# Nanobody substitutions at a helical site on an *Acrocarpospora* mRNA interferase

A phenylalanine on a short helix, flanked by aspartates and an isoleucine, was the most distinctive residue of the site studied on this *Acrocarpospora* mRNA interferase. The binder was a 118-residue nanobody. All structures were predicted, and every verdict on binding came from scoring those models rather than from measurement.

Target sequence, possibly a single domain: MKVQQGEIWFTNLGDPIGTEQGSERPTVIISSDDFNRISRDLVIVVPLTTRDRGWESHIPVSLDQTRLRKPSWAMVQQVRSVSIERFRFPMGRVSNEMVDQIVSMLGRLL

Starting nanobody: QVQLVESGGGLVQPGGSLRLSCVASGFINSFYSMNWFRQAPGKEREFVAGVLRLDNLIYYADSVKGRFTVSRDDAKNTVYLQMNSLKPEDTGVYYCKREHAFRNYGLWGQGTQVTVSS

Computed backbone of the complex, before any changes:
Amino acid sequence: MKVQQGEIWFTNLGDPIGTEQGSERPTVIISSDDFNRISRDLVIVVPLTTRDRGWESHIPVSLDQTRLRKPSWAMVQQVRSVSIERFRFPMGRVSNEMVDQIVSMLGRLL
Amino acid sequence: QVQLVESGGGLVQPGGSLRLSCVASGFINSFYSMNWFRQAPGKEREFVAGVLRLDNLIYYADSVKGRFTVSRDDAKNTVYLQMNSLKPEDTGVYYCKREHAFRNYGLWGQGTQVTVSS
């Protein structure tokens, strides 16, 4: 497994069957490194958006250590699993603190 | 709070077998992985084997595949590592690690020594 928690990948979220409209966008890996190692292919991600909708479940992402070009928000309520084969190219990573914020928000939604 | 205690290590001849246990005290839910790591003198810790409890997915490092088997007893909060056909290069301190599916700050046990020598 070549990916780590906190990495940002430009990701094809479209359904491979063709009707899912997940568009191509950055995603943040939030599954832990041991989870990713054991699962091998499947990781859990949260997609990013450049639209500030003001929703509490959208967490602003610091651009430090990233290749993001615009202010971005993690859309925690749109958490999903994806195969790492959906990843196109890396875009840096978020801090451990940012991952903790995303995971904590996910816990509040559950 | 949760603590992990490894046991079952010892001195064994090449080709021998040992069974390690890792007992977790306190509550563990299905969102945790349980992992075995080992550290030889002068080297970094390396992954040996792990299990995702929820799906019972098990993964082995290539160096131990076919020789080591992970099993568990959920009623006792225990994970086992059956080590067969032991080699001198398996020598090291074996650590149990618990890690949440979403948090990288895993909980480590204190380790148990395994020594394989003639």
């Amino acid at each position: 497994m070549k990916v780590q928690q906190g990495e940002i990948w430009f990701t094809n979220l479209g359904d491979p069957i063709g009707t899912e409209q997940g568009s191509e966008r950055p995603t943040v890996i939030i599954s832990s490194d041991d989870f990713n190692r054991i699962s091998r292919d499947l990781v859990i991600v949260v997609p990013l958006t450049t639209r500030d909708r003001g929703w509490e479940s959208h967490i602003p992402v610091s651009l430090d250590q990233t290749r993001l070009r615009k202010p971005s928000w993690a859309m925690v309520q749109q958490v999903r699993s994806v195969s790492i084969e959906r990843f196109r190219f890396p875009m840096g990573r978020v801090s451990n603190e940012m991952v903790d914020q995303i995971v904590s928000m996910l816990g509040r939604l559950l | 709070q949760v603590q992990l205690v490894e046991s079952g290590g010892g001195l064994v001849q090449p080709g021998g077998s040992l069974r390690l246990s890792c007992v977790a005290s306190g509550f563990i839910n299905s969102f945790y992985s349980m992992n075995w790591f080992r550290q030889a003198p002068g080297k970094e810790r390396e992954f040996v084997a792990g299990v995702l409890r929820l799906d019972n997915l098990i993964y082995y490092a290539d160096s131990v595949k076919g020789r080591f088997t992970v099993s568990r007893d959920d009623a006792k909060n225990t994970v086992y590592l059956q080590m067969n056909s032991l080699k001198p290069e398996d020598t090291g301190v074996y650590y149990c690690k618990r890690e949440h599916a979403f948090r990288n700050y895993g909980l480590w046990g204190q380790g148990t020594q395994v020594t394989v020598s003639s």

Residues were numbered sequentially along each chain, without an antibody numbering scheme. At each step, a script made substitutions in the reference, the best design up to that point and initially the starting nanobody.

## 1. L52V + A101V

With L52V + A101V, the modelled interface deteriorated. Leu52 in CDR2 had rested against the target's Phe35 and Ile38, while Ala101 in CDR3 had hydrogen-bonded through its backbone to the target's Ser32. Valine shortened the first side chain and enlarged the second, which may have spoiled the fit in this pose. The variant could not be placed reliably, so its contacts were unknown.

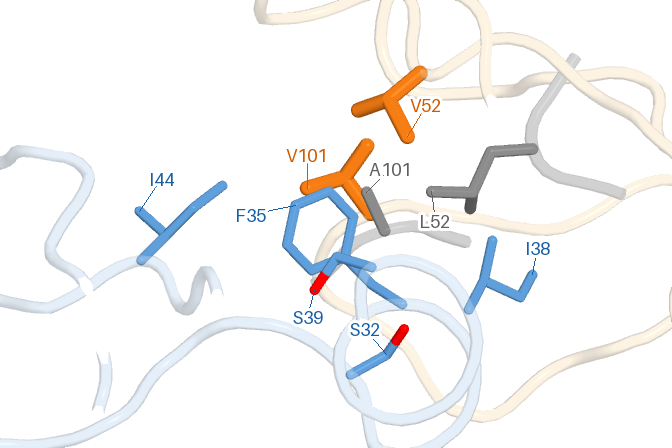
L52V + A101V near target Ser32, Phe35 and Ile38, with old side chains gray, new ones orange and target residues blue. Dashes in these pictures mark polar contacts in a single prediction; the text goes by what most predictions agree on, which may be fewer bonds.

## 2. A101V + N104P

A101V + N104P was predicted to bind far more weakly. Asn104 in CDR3 had hydrogen-bonded to the target's Gln5 and Asp33. Proline could not supply those side-chain bonds and would also have constrained the loop, although without a dependable model its effect could not be separated from that of Val101.

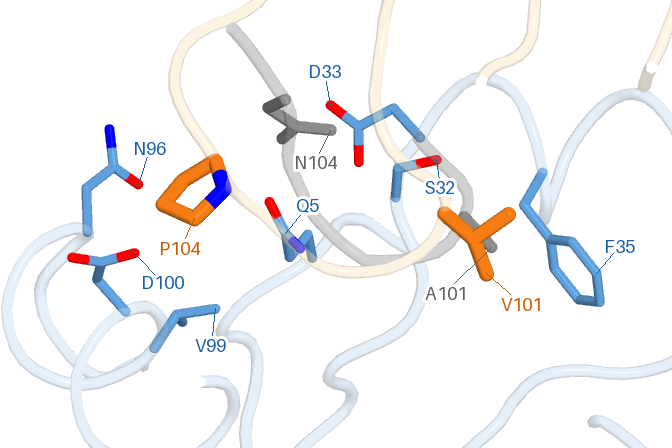
A101V + N104P near target Gln5, Ser32 and Asp33.

## 3. S33Q + G50R + L57I

The calculation strongly disfavored S33Q + G50R + L57I. Ser33 in CDR1 and Gly50 and Leu57 in CDR2 had all grazed the target's Ile38. Long polar side chains in place of serine and glycine may have crowded that nonpolar residue, but the prediction was too uncertain to show this.

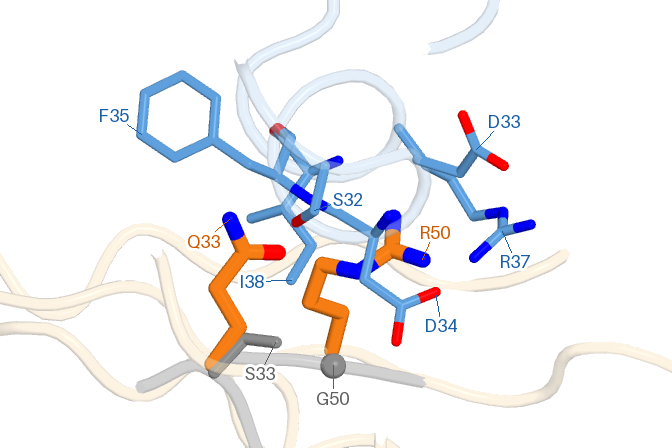
S33Q + G50R near target Asp34 and Ile38, overlaid on the reference pose.

## 4. L52T + K97N

L52T + K97N was far inferior by the score. Threonine put a smaller, more polar group where the binder had met the target's Phe35 and Ile38. Asparagine removed the charge with which Lys97 in CDR3 had formed a salt bridge to the target's Asp34. Either loss could explain why no credible binding mode emerged.

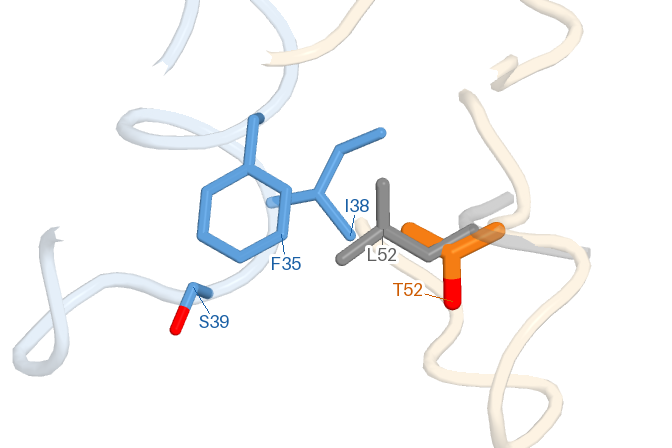
L52T near target Phe35 and Ile38, overlaid on the reference pose.

## 5. Y59L + F102A

Predicted binding was much weaker after Y59L + F102A. Tyr59 in CDR2 had lain against the target's Arg37 and Ile38 and hydrogen-bonded to Arg40. Phe102 in CDR3 had nestled among the target's Ile30, Ile44, Val103 and Leu106. An alanine methyl would cover little of that hydrophobic patch, and leucine lacked the tyrosine hydroxyl. The variant's position remained unresolved.

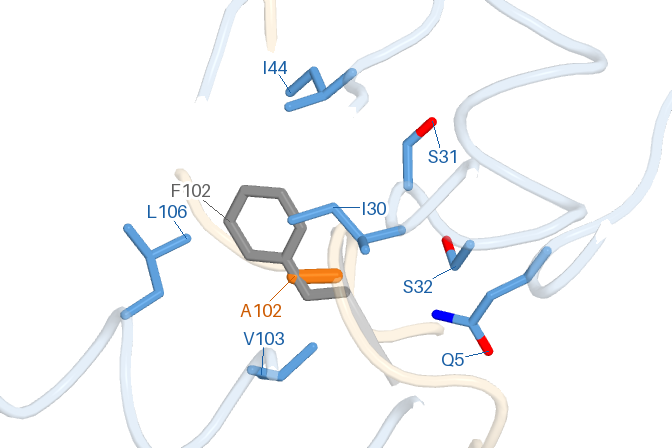
F102A near target Ile30, Ile44, Val103 and Leu106, overlaid on the reference pose.

## 6. E99D + N104F

E99D + N104F caused a large deterioration in the modelled interface. Glu99 in CDR3 had hydrogen-bonded to the target's Ser32 and Asp34 backbone, despite lying near the like charge of Asp34. Aspartate kept the charge with less reach, while phenylalanine replaced the hydrogen-bonding amide of the binder's Asn104. Both plausibly suited this polar stretch poorly, though no reliable complex was obtained.

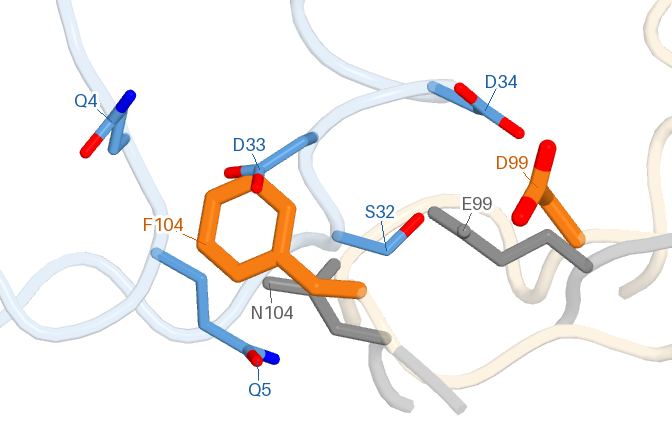
E99D + N104F near target Gln5, Ser32, Asp33 and Asp34, overlaid on the reference pose.

## 7. H100Y + Y105E

By the score, H100Y + Y105E was much inferior. His100 in CDR3 had bonded to the target's Ser32 through its backbone, which tyrosine could in principle also do. Tyr105, in the same loop, had only brushed the target's Asp100, and a glutamate there might have been repelled. The uncertain placement left this untested.

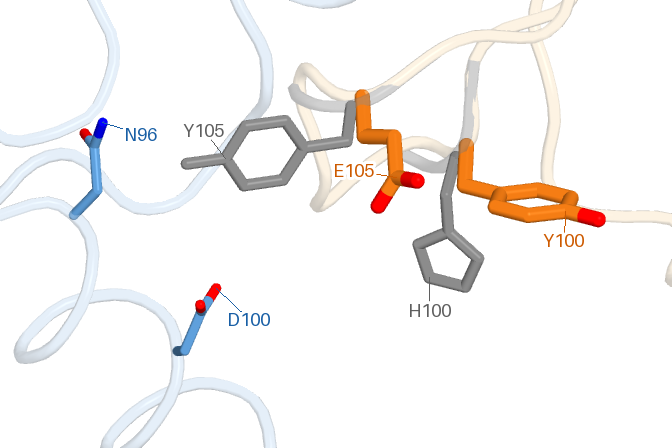
H100Y + Y105E near target Asn96 and Asp100.

## 8. L57V + E99Q

With L57V + E99Q, the modelled interface improved, and the variant became the reference. The binder's Gln99 still touched the target's Asp34, without the negative charge or hydrogen bonds of Glu99. Val57 made no consistent contact.

The pose also shifted. The binder's Phe31 reached target Leu110, its Tyr59 met target Ser39, and its framework Phe47 moved from target Arg37 to Ile38, while its Asn35 let go of target Asp34. Relief of charge repulsion was a reasonable explanation for the gain, but neither substitution was tested alone.

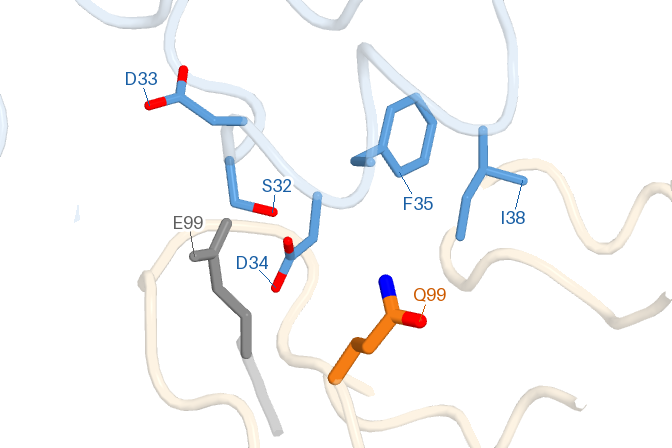
E99Q near target Ser32, Asp34 and Phe35.

## 9. L52V + A101V + N104P

L52V + A101V + N104P was predicted to bind far more tightly, and all three were carried forward. The binder's Val101 kept a backbone bond to target Ser32 and added nonpolar contact with Phe35 and Ile44. Its Val52 retained target Phe35 but gave up the leucine's contacts with Ile38 and Ser39. Its Pro104 lost the bond to the target's Asp33 backbone and only skimmed the surface.

Elsewhere, the binder's Phe31 gained target Leu106 and Gly107, and its Ser33 met target Phe35, while the salt bridge from its Lys97 to target Asp34 disappeared. Hydrophobic packing thus seemed to outweigh the polar losses. These substitutions had been disfavored as pairs in steps 1 and 2, so their value apparently depended on the shifted pose, on all three being present, or on both.

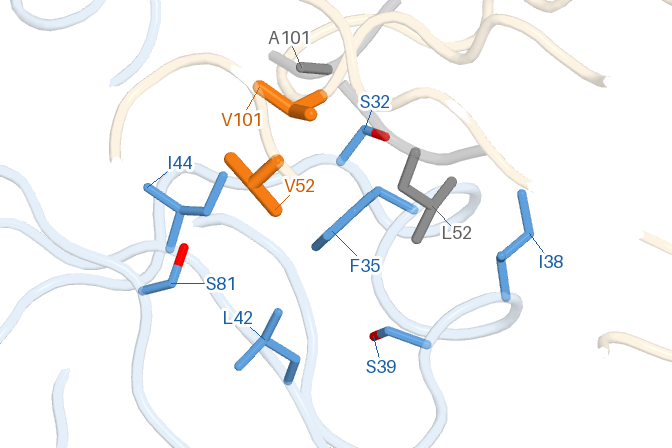
L52V + A101V near target Ser32, Phe35 and Ile44.

## 10. N29S + F31M

N29S + F31M was heavily disfavored by the calculation. In CDR1, Asn29 had made no lasting contact, whereas Phe31 had covered the target's Leu106, Gly107 and Leu110. A flat ring can lie closely over a helix at a glycine, and flexible methionine may have been a poor replacement. No trustworthy arrangement was found for the variant.

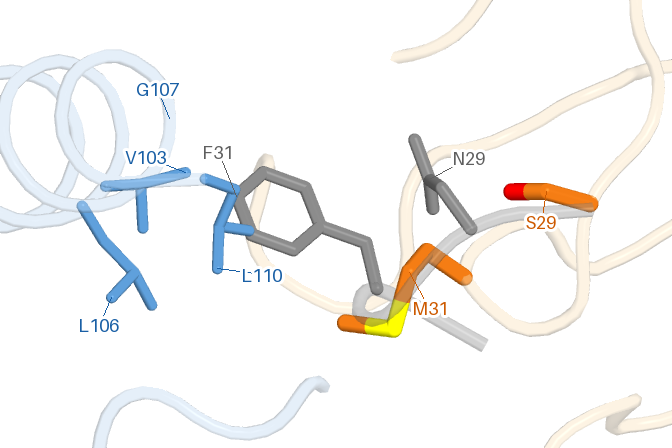
N29S + F31M near target Leu106, Gly107 and Leu110.

## 11. Y59H + K97D

The modelled interface deteriorated sharply with Y59H + K97D. By now the binder's Tyr59 lay on target Phe35, Ser39 and Leu42, and its Lys97 on target Ile38. Histidine offered less nonpolar surface, and aspartate exchanged a long aliphatic stem for a short acid near an already acidic stretch. Either could have mattered, but the new contacts could not be established.

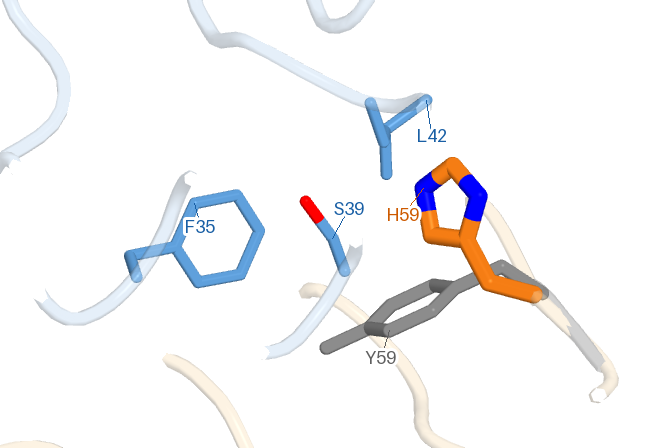
Y59H near target Phe35, Ser39 and Leu42, overlaid on the reference pose.

## 12. V57K + Y59K + F102Q

Far weaker binding was predicted for V57K + Y59K + F102Q. The binder's Val57 had come to touch target Leu42 and Ser81, beside Tyr59, and its Phe102 still occupied the patch around target Ile44. All three substitutions brought charged or polar groups to largely hydrophobic surfaces, where shedding water would probably have been costly. No convincing complex was predicted.

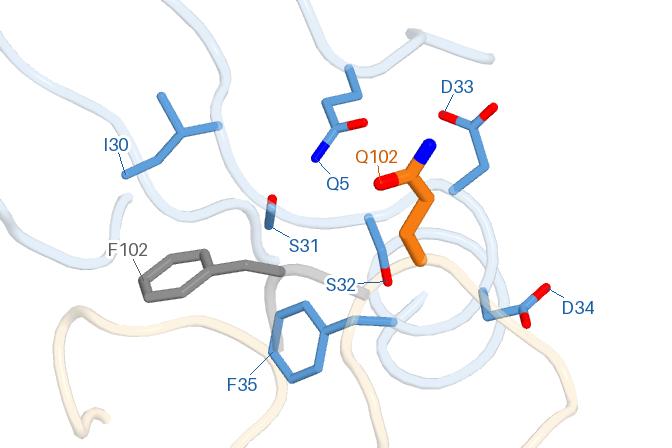
F102Q near target Gln5, Ile30 and Ser32, overlaid on the reference pose.

## 13. Y59L + Q99M

Y59L + Q99M was inferior by the score. The binder's Leu59 kept the tyrosine's partners, target Phe35, Ser39 and Leu42. Its Met99 touched target Asp34 and Ile38, where glutamine had touched Phe35 and Ile38. The binder also lost contacts from Ser33 to target Phe35 and from Val57 to target Ser81, along with the hydrogen bond from Asp55 to the Ser81 backbone. This suggested that added hydrophobicity was no benefit if the neighbouring fit loosened.

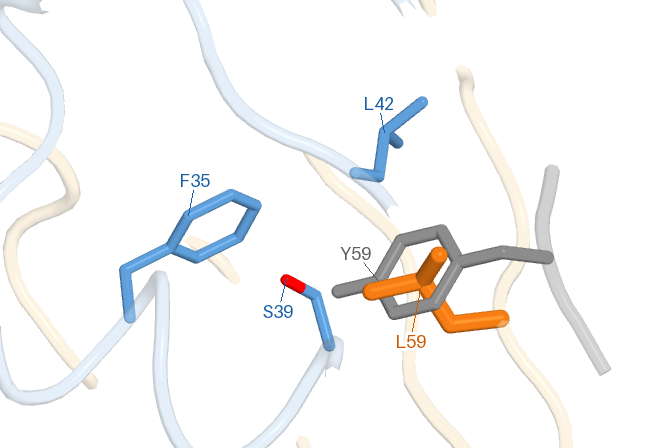
Y59L near target Phe35, Ser39 and Leu42.

## 14. N35Q + K97M

The calculation ranked N35Q + K97M far below the reference. Asn35 in CDR1 had lain at the edge of the target's Ile38, and Lys97 in CDR3 against it. Methionine might have been expected to preserve such packing, so the old contacts did not readily explain the result, and the variant could not be positioned with confidence.

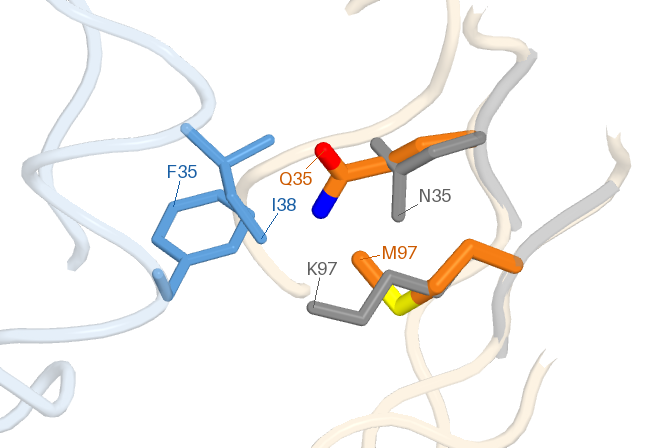
N35Q + K97M near target Phe35 and Ile38, overlaid on the reference pose.

## 15. F31M + M34I + N56G

F31M + M34I + N56G was expected to bind much more weakly. Neither Met34 in CDR1 nor Asn56 in CDR2 had held a contact with the target, though changing them could have altered loop shape. As in step 10, the binder's ring over target Leu106, Gly107 and Leu110 was removed and the binding mode became uncertain, casting further suspicion on F31M.

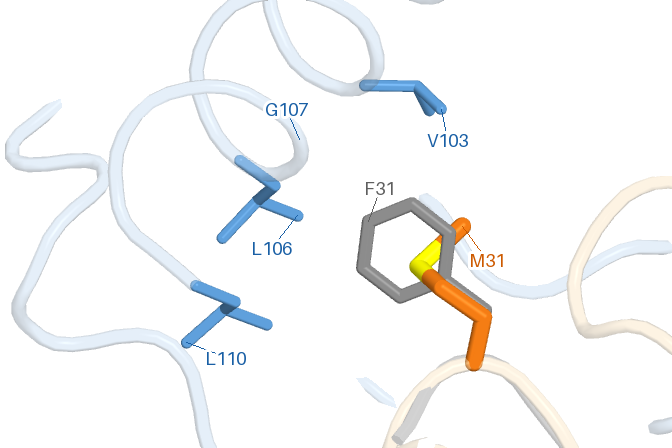
F31M near target Leu106, Gly107 and Leu110, overlaid on the reference pose.

## 16. N29S + R53I

The calculation favored N29S + R53I, which became the reference. Neither position 29 in CDR1 nor position 53 in CDR2 touched the target consistently, before or after, so contacts did not explain the gain. The tolerance of Ser29 here pointed again to F31M as the likelier liability in step 10.

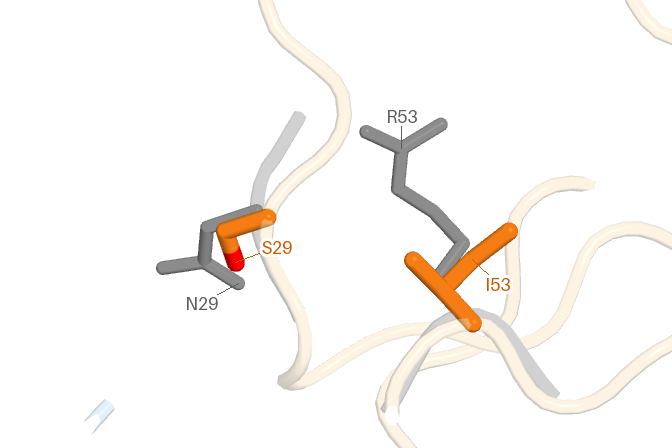
N29S + R53I, with no target residue close enough to be drawn.

## The final design and the preferences of the site

The best design was that of step 16, carrying N29S + L52V + R53I + L57V + E99Q + A101V + N104P. It was far superior to the start by the score, and its interface was predicted with confidence.

Final nanobody: QVQLVESGGGLVQPGGSLRLSCVASGFISSFYSMNWFRQAPGKEREFVAGVVILDNVIYYADSVKGRFTVSRDDAKNTVYLQMNSLKPEDTGVYYCKRQHVFRPYGLWGQGTQVTVSS

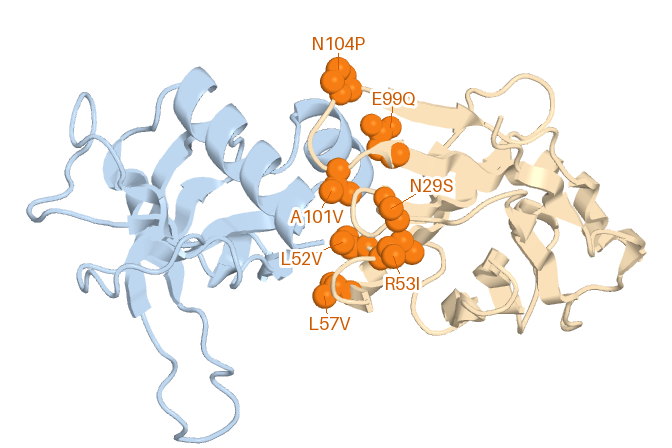
The final complex, with the target pale blue, the binder pale orange and side chains that differ from the start as orange spheres.

The predictions favored compact nonpolar packing around target Phe35, supplied by the binder's Val52 and Val101 together with Ser33, Tyr59 and Gln99. Aromatic rings were favored at binder positions 31, over target Leu106, Gly107 and Leu110; 59, against target Phe35, Ser39 and Leu42; and 102, among target Ile30, Ile44, Val103 and Leu106. The binder's framework Phe37 and Phe47 covered target Ile38, while its Leu54 and Val57 met target Ile44 and Leu42, respectively.

Polar links completed the modelled interface. Backbone bonds joined binder Val101 to target Ser32 and binder Phe102 to target Gln5. The binder's Asp55 hydrogen-bonded to target Ser81, and its Arg103 formed a salt bridge with target Asp100.

The predictions favored neutral glutamine at binder position 99 and retention of Lys97. They disfavored variants that replaced the rings at 31, 59 or 102, introduced acids near target Asp34 or Asp100, or brought long polar side chains to the hydrophobic patches. Because substitutions were always made in groups, these preferences remained inferences, and those at binder positions 52, 101 and 104 held only in the combination and background of step 9 onward.